A nanobody against a nuclear transport factor 2 family protein

The target, a nuclear transport factor 2 family protein from Actinomycetota (possibly one domain of it): MNPRRLTYTSALERWDRDGIVDALSEDVVIHVAVHDGAMPGKDIARFLFGVLAEELGPMHVTDEIMEDHKAVVLFETSIGEHTAQGLNVMTLDPAGAITELTVFFRPLESLQRIADVIGARMAARFGPAPP

The starting binder, a 122-residue nanobody: QVQLAESGGGLVQAGGSLRLSCAASGRTFTLLFMGWFRQAPGKERDFVAGILWFNGKTYYADSVKGRFTITRDNYKNTLYLQMDSLKPEDTAVYYCKGVVFRRGDSDAEDVWGQGTLVTVSS

Predicted starting complex, target first:
Amino acid sequence: MNPRRLTYTSALERWDRDGIVDALSEDVVIHVAVHDGAMPGKDIARFLFGVLAEELGPMHVTDEIMEDHKAVVLFETSIGEHTAQGLNVMTLDPAGAITELTVFFRPLESLQRIADVIGARMAARFGPAPP
Amino acid sequence: QVQLAESGGGLVQAGGSLRLSCAASGRTFTLLFMGWFRQAPGKERDFVAGILWFNGKTYYADSVKGRFTITRDNYKNTLYLQMDSLKPEDTAVYYCKGVVFRRGDSDAEDVWGQGTLVTVSS
């Protein structure tokens, strides 16, 4: 019996932040949809997924494709009244933990709205007015 | 360890211009934020301008809006502050601040430069 769904995907569909982070390796690198920089480590991942869980609507996984050390999850969600489609491209280690996660969204208007909310949260956390 | 190296300070007449630079260097780190703060003698260190490295969004104190321009070079991990229409009130030691995250750390870390003096004479 081959399991067909990553624990990551099940956690994502429930917006279970802790479950999502637990599926990541300690060495995970996240390539966010809105910026060319890479985000290393589980702590920044926990922050990013926390923001998404609060700002995006219900998650509907539409497909999961798994090949060797790669996986792709396709999904639908929303930001406010705007629908969004997205995908995650993942690299897996031999233990099945995610070592690299690349995030994509469409259409442009929804992507821009997502970028704005993440940017505002990053500014509040790491910007010129520290907590 | 991450280090910040500032340059570009000096003496200038009121109405003049200066350009400050700050280069971040060190082993394996991710920049989250870089900015400039300044401290005049006997005063607190005040925010001047900064960039959220994540998305490039810029921030300015009200006192410098329209006169100062902050920019960056992502390739060099370098922050620039173009200071135009300088006033005697801009006289201060200018400090570069970086907020960095290193692999294996549980929290982001603030890193400060040594400071560079800007003197604006009337």
């Amino acid at each position: 019996m081959n399991p067909r769904r990553l624990t990551y995907t099940s956690a994502l569909e429930r917006w279970d932040r802790d479950g999502i982070v637990d599926a990541l390796s300690e060495d995970v690198v996240i390539h966010v949809a809105v910026h060319d920089g890479a985000m290393p480590g589980k702590d920044i991942a926990r922050f990013l997924f926390g923001v998404l869980a609060e700002e995006l609507g219900p998650m509907h996984v539409t497909d999961e494709i798994m090949e060797d050390h790669k996986a792709v999850v396709l999904f639908e969600t929303s930001i406010g009244e705007h629908t969004a489609q997205g995908l995650n491209v993942m690299t897996l280690d031999p233990a099945g933990a995610i070592t690299e996660l690349t995030v994509f969204f469409r259409p442009l208007e929804s992507l821009q709205r997502i970028a704005d909310v993440i940017g505002a949260r990053m500014a509040a956390r790491f910007g010129p007015a520290p907590p | 360890q991450v280090q910040l190296a500032e340059s570009g300070g000096g003496l200038v007449q009121a109405g003049g211009s200066l350009r400050l630079s700050c280069a971040a260097s060190g082993r394996t780190f991710t920049l989250l934020f870089m900015g400039w703060f300044r401290q005049a003698p006997g005063k607190e260190r005040d925010f001047v301008a900064g960039i959220l490295w994540f998305n490039g969004k810029t921030y300015y104190a009200d006192s410098v809006k329209g006169r100062f321009t902050i920019t960056r070079d992502n390739y060099k991990n370098t922050l620039y502050l173009q200071m135009d229409s300088l006033k005697p009130e801009d006289t201060a030691v200018y400090y570069c601040k970086g907020v960095v995250f290193r692999r294996g750390d549980s929290d982001a870390e603030d890193v400060w430069g040594q400071g560079t003096l800007v003197t604006v004479s009337s």

The site comprised a target loop running from Val32 to Gly41, the helical residues Asp43 and Ile44, and a late helix bearing Ile118, Met122, Ala123 and Phe126, followed by a proline-rich tail. It offered mostly nonpolar side chains and backbone groups. At the start, the binder's Phe54 lay among target Val32, Val34, Met39, Ile118 and Met122, while its Phe33, Phe47 and Tyr59 met target Pro128.

All structures and outcomes here came from computer prediction, and none was measured in a laboratory. Each step edited the best design so far, called the parent. Residues are numbered sequentially along each chain, not by an antibody scheme, and CDR1 to CDR3 are the binder's three variable loops.

Step 1. With Ser106Gly introduced into CDR3, the predicted verdict for binding was improvement. The serine had made no steady contact, whereas the glycine formed a backbone hydrogen bond to target Asp43. The binder's Phe54 also gained contact with target His35. Glycine permits backbone angles that other residues resist, which may have let the loop turn toward the aspartate. This variant became the parent.

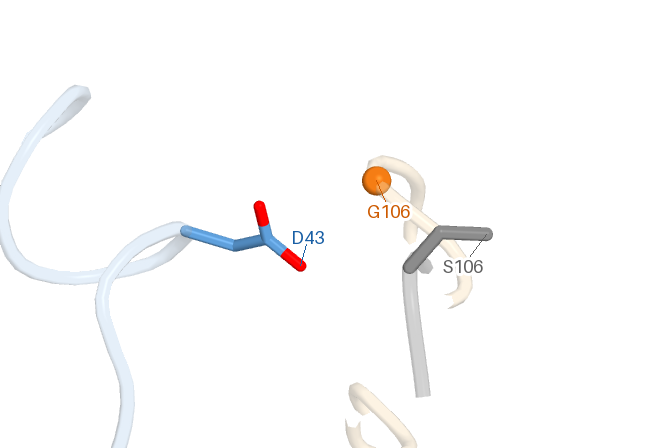
Ser106Gly beside target Asp43, with the old side chain in gray, the new in orange and target residues in blue. The close-ups each come from a single predicted structure, whose polar contacts are dashed; only those that persist from model to model count as bonds in the text.

Step 2. The variant with Phe33Trp in CDR1 and Asp105Lys in CDR3 was predicted to lose affinity. The larger ring at 33 added target Phe126 to its contacts with Gly127 and Pro128, and position 105 only grazed target Asp43 with either charge. Elsewhere, the binder's Gly106 lost its hydrogen bond and its Asn55 left target His35. These losses may have outweighed the added packing, and the parent was kept.

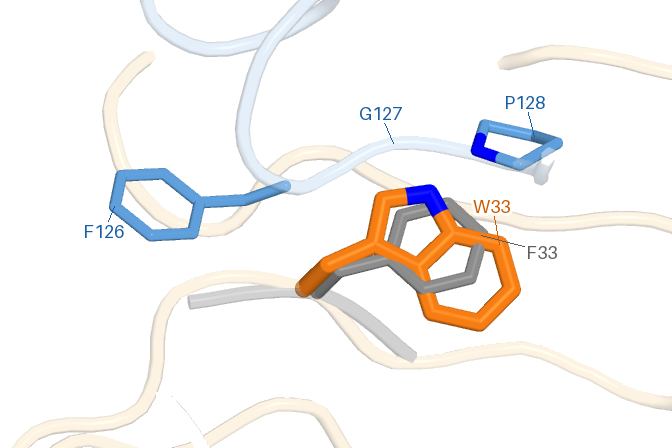
Phe33Trp with target Phe126, Gly127 and Pro128.

Step 3. The computed effect of Phe54Leu, Tyr59Phe, Arg102Lys and Asp105Ser was binding comparable to the parent's. In CDR2, Leu54 kept target Met39 and Met122 but gave up packing on Val32, Val34, His35, Ile118 and Gly119. It gained Ile44 and a backbone hydrogen bond to His35, perhaps in compensation. Position 59 met target Pro128 with or without its hydroxyl, and 102 and 105 remained marginal to target Asp43. The edits were not retained.

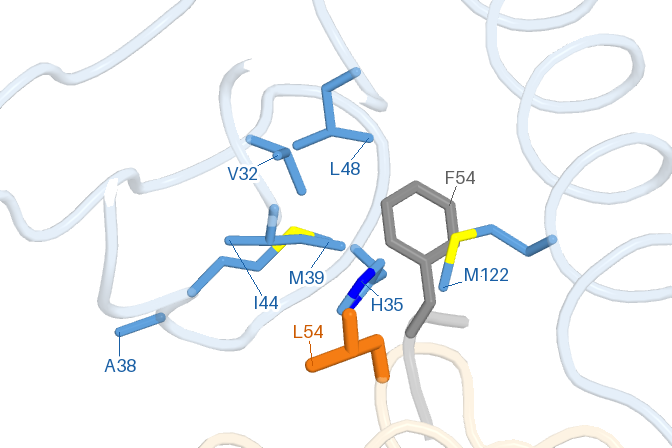
Phe54Leu among target residues including Val32, His35, Met39, Ile44 and Met122.

Step 4. When Leu31Asn, Leu52Tyr, Trp53Gly and Phe101Tyr were introduced, predicted binding improved greatly. The binder shifted its pose. In CDR1, Asn31 made a backbone hydrogen bond to target His35, where the leucine had no steady contact. In CDR2, Tyr52 kept target Ala123, exchanged Met122 for Pro128 and Pro130, and hydrogen-bonded to the Pro128 backbone. Gly53 brushed target Val34 and His35, replacing a tryptophan with no steady partner. In CDR3, Tyr101 kept target Ile44, exchanged Asp43 and Phe126 for Met39 and Pro40, and hydrogen-bonded to the Pro40 backbone. The binder's Thr30 gained target His35, Gly37 and a hydrogen bond to the Ala38 backbone, although its Phe33, Phe47 and Asn55 each lost a contact. Tyrosine plausibly suited this surface because its ring can rest on proline while its hydroxyl reaches a backbone carbonyl. No edit could be credited alone, and all four entered the new parent.

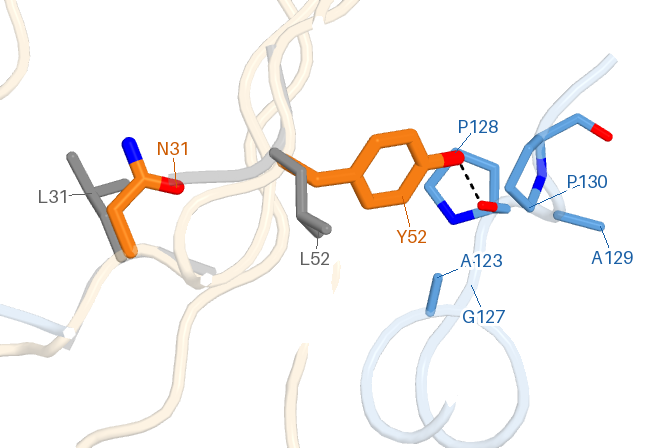
Leu52Tyr and Leu31Asn, with the earlier binder laid onto the variant's pose and target Ala123 and Gly127 to Pro130 drawn.

Step 5. Upon Thr30Asn, Gly53Asn, Tyr59Leu and Gly106Val, the complex was predicted to form far less readily. No dependable pose emerged, so only the parent's contacts could be read. There, Thr30 fitted against the target loop from His35 to Met39, Tyr59 lay on target Pro130 and Pro131, and the Gly106 backbone now bonded to target Arg125. Disturbing these contacts, or stiffening the two glycine positions, could have been responsible. The parent stood.

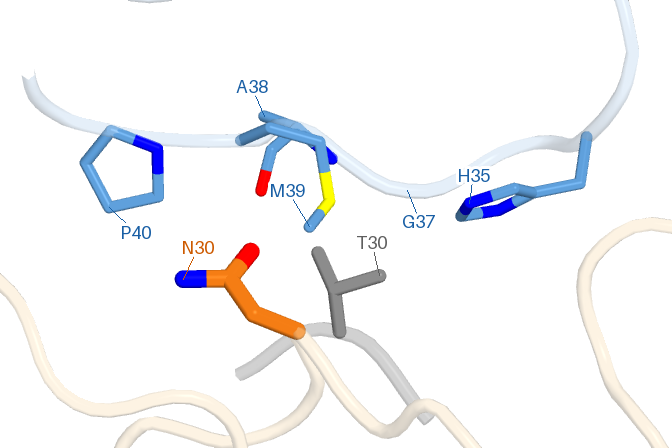
Thr30Asn with target His35 and Gly37 to Pro40.

Step 6. With Tyr52Phe, Phe54Trp, Val99Met and Gly104Trp, the modelled verdict was severe impairment. The variant could not be placed with confidence and was dropped. Phenylalanine at 52 lacked the hydroxyl for bonding to target Pro128, and tryptophan may have overfilled the patch that Phe54 occupied between target Met39 and Met122. Val99 and Gly104 had been peripheral, although their larger replacements could also have interfered.

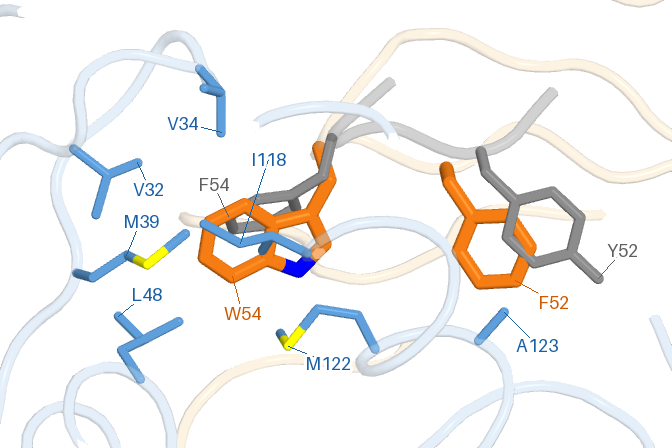
Phe54Trp and Tyr52Phe near target Val32, Val34, Met39, Ile118, Met122 and Ala123.

Step 7. The Tyr52Phe and Gly53Arg variant was expected to lose much of its affinity. It had no reliable pose and was set aside. The Tyr52 hydroxyl was again missing, which was consistent with a role for its bond to target Pro128. However, a long, charged arginine had also replaced a glycine lying near target Val34 and His35, so crowding was an equally possible cause.

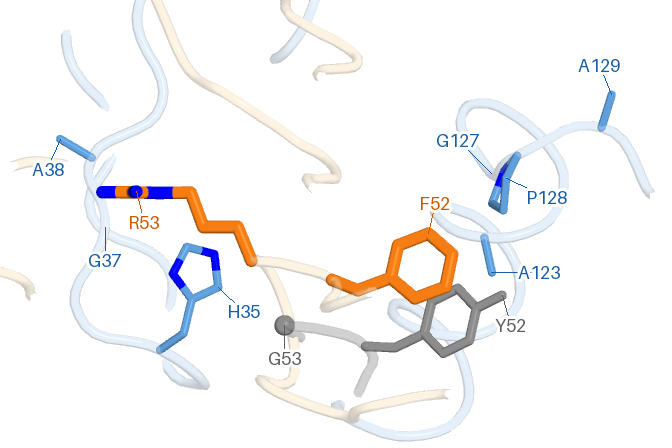
Tyr52Phe and Gly53Arg with target residues including His35, Ala38, Ala123 and Pro128.

Step 8. The effect of Phe33Leu with Phe54Leu was a large reduction in predicted binding. No pose was well defined, and the parent remained. The pair removed one ring from target Pro128 and another from the patch around target Met39, Ile118 and Met122. Leu54 had been tolerated among the edits of step 3, so either the shifted pose depended more on that ring or the edit at 33 did the harm.

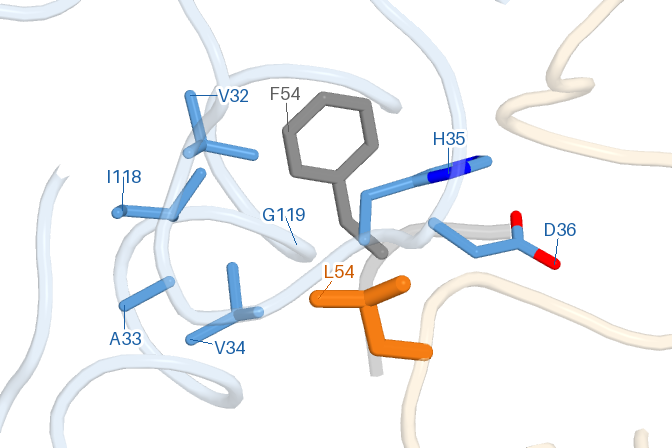
Phe54Leu, with the variant laid onto the parent's pose, near target Val32 to Asp36, Ile118 and Gly119.

Step 9. When Phe33Trp, Tyr52Asp, Tyr101Asn and Gly104Tyr were introduced, computed binding declined steeply. The model found no convincing placement, and the edits were discarded. Both tyrosines had become short polar residues, probably unable to cover target Pro128 and Pro40 or reach the same backbone groups. Added bulk at 33, beside target Pro128, and at 104, near target Pro40, complicated that reading.

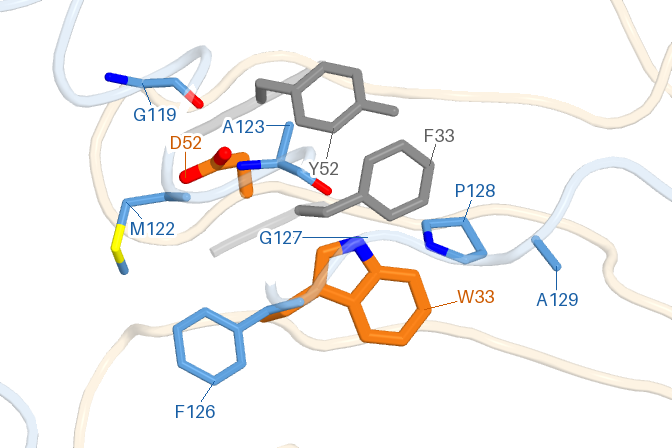
Tyr52Asp and Phe33Trp with target residues including Met122, Ala123, Phe126 and Pro128.

Step 10. Upon Phe33Trp, Gly104Ala, Asp105Gly and Ala108Ile, the modelled complex formed much less readily. Its pose was uncertain, and the parent was retained. Phe33 had packed against target Pro128 and Ala108 against target Phe126, so enlarging both may have crowded that end of the site. Positions 104 and 105 had scarcely met the target, but moving a glycine could have reshaped CDR3.

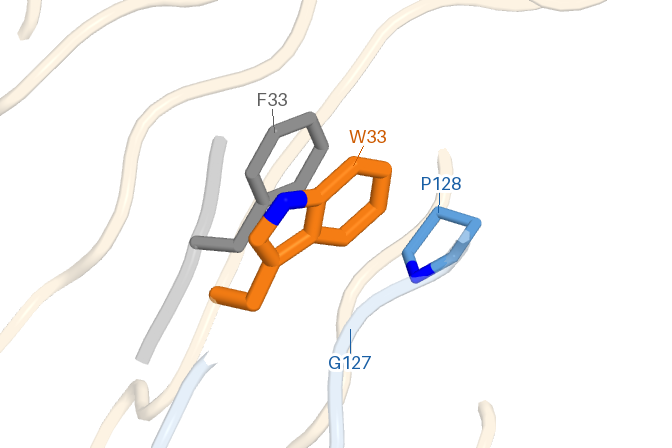
Phe33Trp beside target Gly127 and Pro128.

Step 11. With Tyr101Ser alone, the predicted verdict was a large impairment. No trustworthy pose remained, and the edit was rejected. Tyr101 had packed against target Met39, Pro40 and Ile44 while bonding to the Pro40 backbone. Serine kept a hydroxyl but had neither the ring nor the reach. This single edit showed that the position mattered to the prediction, without separating the packing from the hydrogen bond.

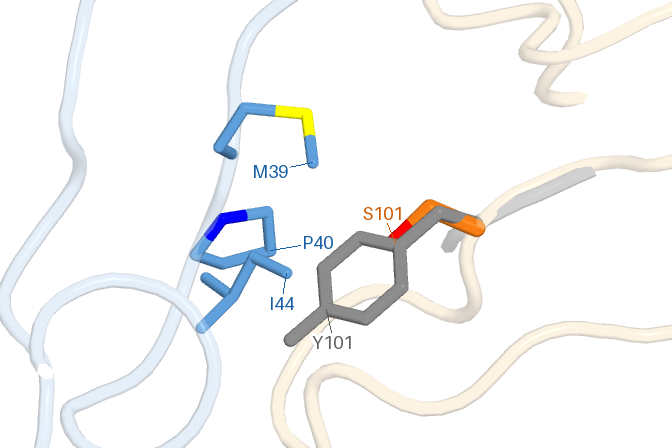
Tyr101Ser, with the variant laid onto the parent's pose, beside target Met39, Pro40 and Ile44.

Step 12. The variant with Phe29Gly and Leu32Ile, both in CDR1, was predicted to gain affinity. Position 29 had no steady contact before or after, and Ile32 met target Met122 and Phe126 as the leucine had. The binder's Phe54 even lost target Val34. The contacts therefore did not explain the gain, although a subtle change in loop shape was possible. Both edits were carried forward.

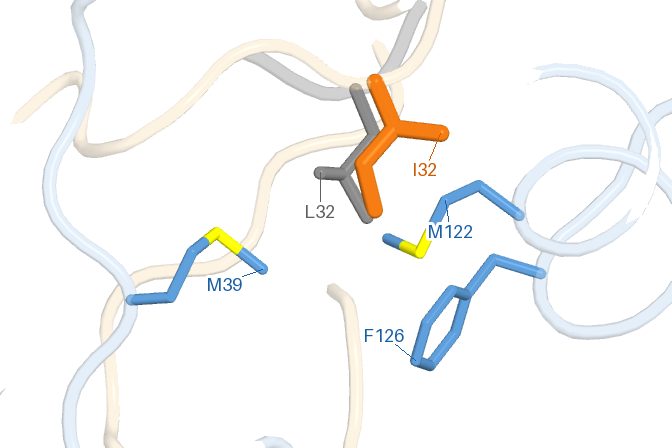
Leu32Ile with target Met39, Met122 and Phe126.

Step 13. The computed effect of Tyr59His and Tyr101Gly was sharply reduced binding relative to the new parent. The variant lacked a credible pose and was not kept. Glycine removed the whole side chain that had met target Met39, Pro40 and Ile44, which step 11 suggested could suffice for the decline. The influence of a smaller, more polar ring at 59, beside target Pro130 and Pro131, remained unknown.

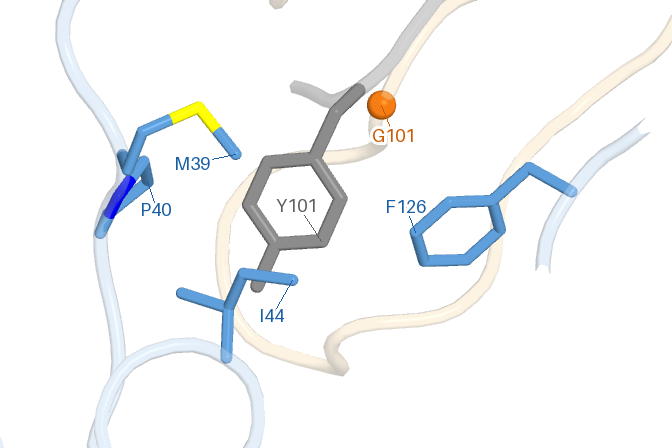
Tyr101Gly, with the variant laid onto the parent's pose, near target Met39, Pro40, Ile44 and Phe126.

Step 14. When Phe33Ser, Tyr52Arg, Asn55His and Lys97Phe were introduced, predicted binding fell greatly. No pose could be relied on, and the parent stayed. Both rings that had packed on target Pro128 were gone, replaced by a small polar group and a flexible charged one, which probably suited proline poorly. Asn55 had rested on target Gly119 and Lys97 had only skimmed target Pro128, but their replacement may also have contributed.

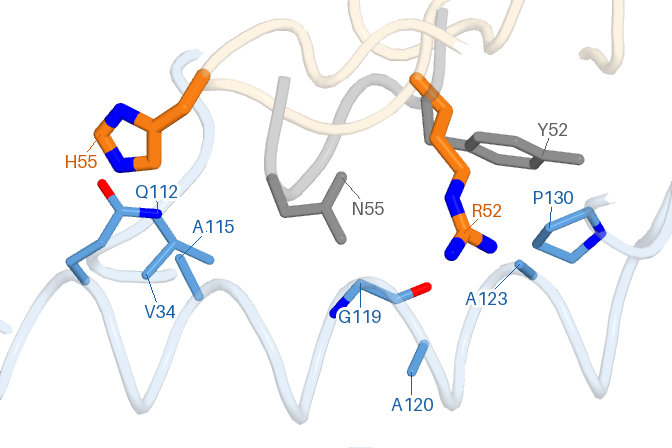
Asn55His and Tyr52Arg, with the variant laid onto the parent's pose, near target residues including Ala115, Gly119, Ala123 and Pro130.

Step 15. Upon Asn31Leu, Ile32Leu, Tyr52Leu and Thr58Pro, the complex was expected to form far less readily. The placement was unresolved, and the variant was dropped. Three edits restored starting residues. Leu32 had served well in the step 4 design, so suspicion fell more on 31 and 52, which had hydrogen-bonded to target His35 and Pro128. Thr58 had no steady contact, but proline there could have distorted the binder's backbone.

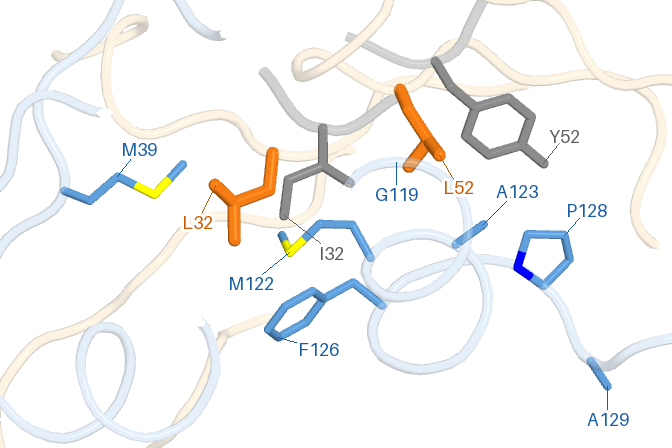
Tyr52Leu and Ile32Leu with target residues including Met39, Met122, Ala123, Phe126 and Pro128.

Step 16. With Tyr52Pro, Phe54Met, Val99Phe and Tyr101Trp, the modelled verdict was heavy impairment. No clear pose resulted, and the parent was unchanged. Three well-packed aromatic residues had been replaced at once, removing the hydroxyls suited to the backbone of target Pro128 and Pro40 and the ring beside target Ile118 and Met122. Position 99, previously at the edge of target Phe126 to Pro128, had also grown. Nonpolar character alone seemed insufficient.

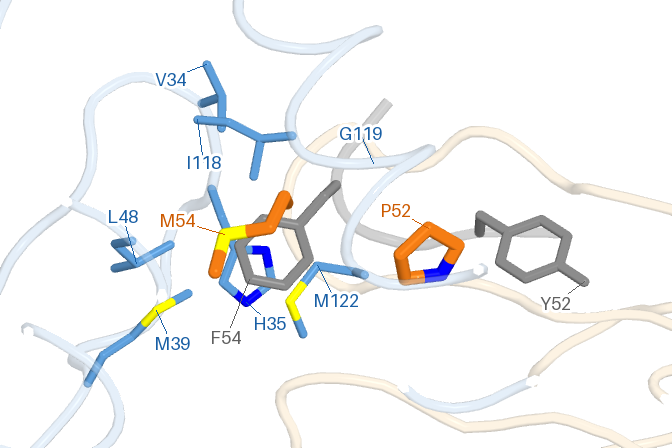
Phe54Met and Tyr52Pro near target Val34, His35, Met39, Ile118 and Met122.

Step 17. The Asn31Leu, Tyr52Leu, Asn55Asp and Tyr101Phe variant was predicted to lose a great deal of affinity. Its pose shifted, and the contacts resembled those before step 4. Leu31 lost the bond to target His35, Leu52 returned to target Met122 and Ala123, and Phe101 lay on target Asp43, Ile44, Phe47 and Phe126. Asp55 barely reached target His35 and Gly119. The binder's Thr30 lost target His35, Gly37 and its bond to Ala38, while its Phe33 and Phe47 regained earlier contacts. This suggested that Asn31, Tyr52 and Tyr101 as a group favored the parent's pose, although Asn55Asp clouded the comparison. The edits were rejected.

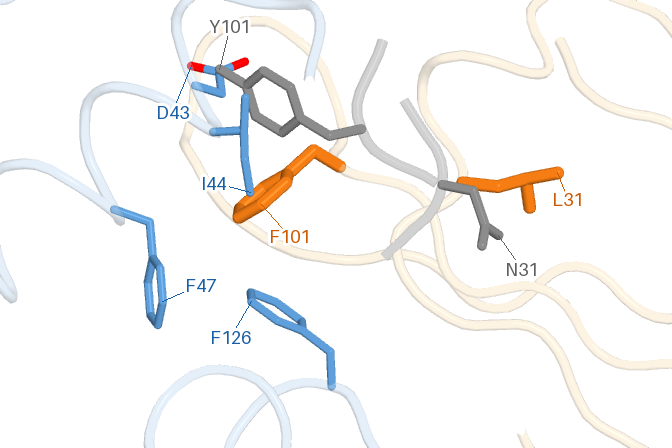
Tyr101Phe and Asn31Leu, with the parent laid onto the variant's pose and target Asp43, Ile44, Phe47 and Phe126 drawn.

Step 18. The effect of Phe33Leu and Asp105Gly on predicted binding was a large reduction. The variant had no secure pose and was not adopted. Asp105 had hardly touched target Asp43, whereas Phe33 had packed on target Pro128. Together with step 8, this pointed toward the ring at 33, although Asp105Gly had also appeared in step 10 and could have loosened CDR3.

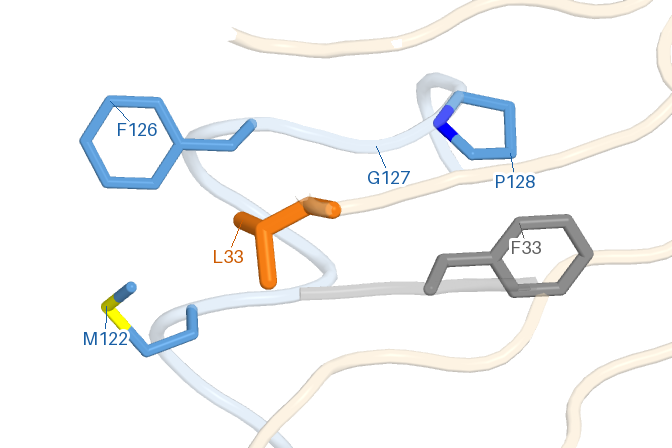
Phe33Leu with target Met122, Phe126, Gly127 and Pro128.

The best design overall was that of step 12, with a confidently modelled interface and far better predicted binding than the start. It carried Phe29Gly, Leu31Asn, Leu32Ile, Leu52Tyr, Trp53Gly, Phe101Tyr and Ser106Gly.

Its sequence: QVQLAESGGGLVQAGGSLRLSCAASGRTGTNIFMGWFRQAPGKERDFVAGIYGFNGKTYYADSVKGRFTITRDNYKNTLYLQMDSLKPEDTAVYYCKGVVYRRGDGDAEDVWGQGTLVTVSS

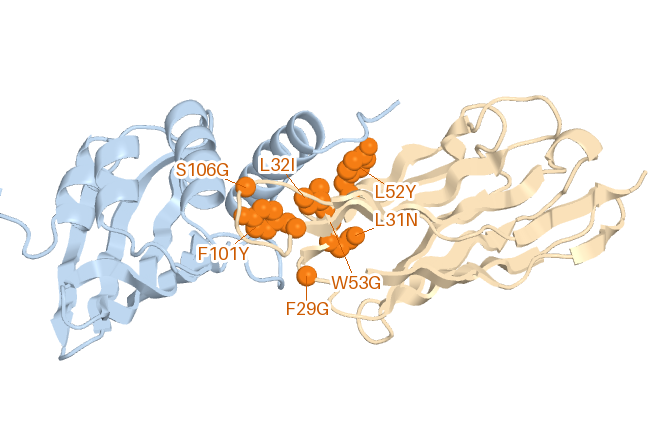
The whole final complex, with the target in pale blue, the binder in pale orange and side chains that differ from the start as orange spheres.

Against this target, the predictions favored a binder that paired nonpolar packing with hydrogen bonds to the target's backbone. Tyrosines at binder positions 101 and 52 did both, at target Pro40 and Pro128, and only 101 had support from an edit made alone. Thr30 and Asn31 held the target loop from His35 to Met39. Phe54 and Ile32 covered the nonpolar surface around target Met122, while rings at 33, 47 and 59 lay along the proline-rich tail. Small residues at 53, 106 and 108 accompanied the favored pose, and the binder's Lys57 formed a salt bridge with target Asp116.

The predictions disfavored shortening Tyr101. Less certainly, since those edits came in groups, they disfavored removing either tyrosine's hydroxyl, replacing Phe33 or Phe54 in the final pose, and adding bulk at the binder's small residues near the interface.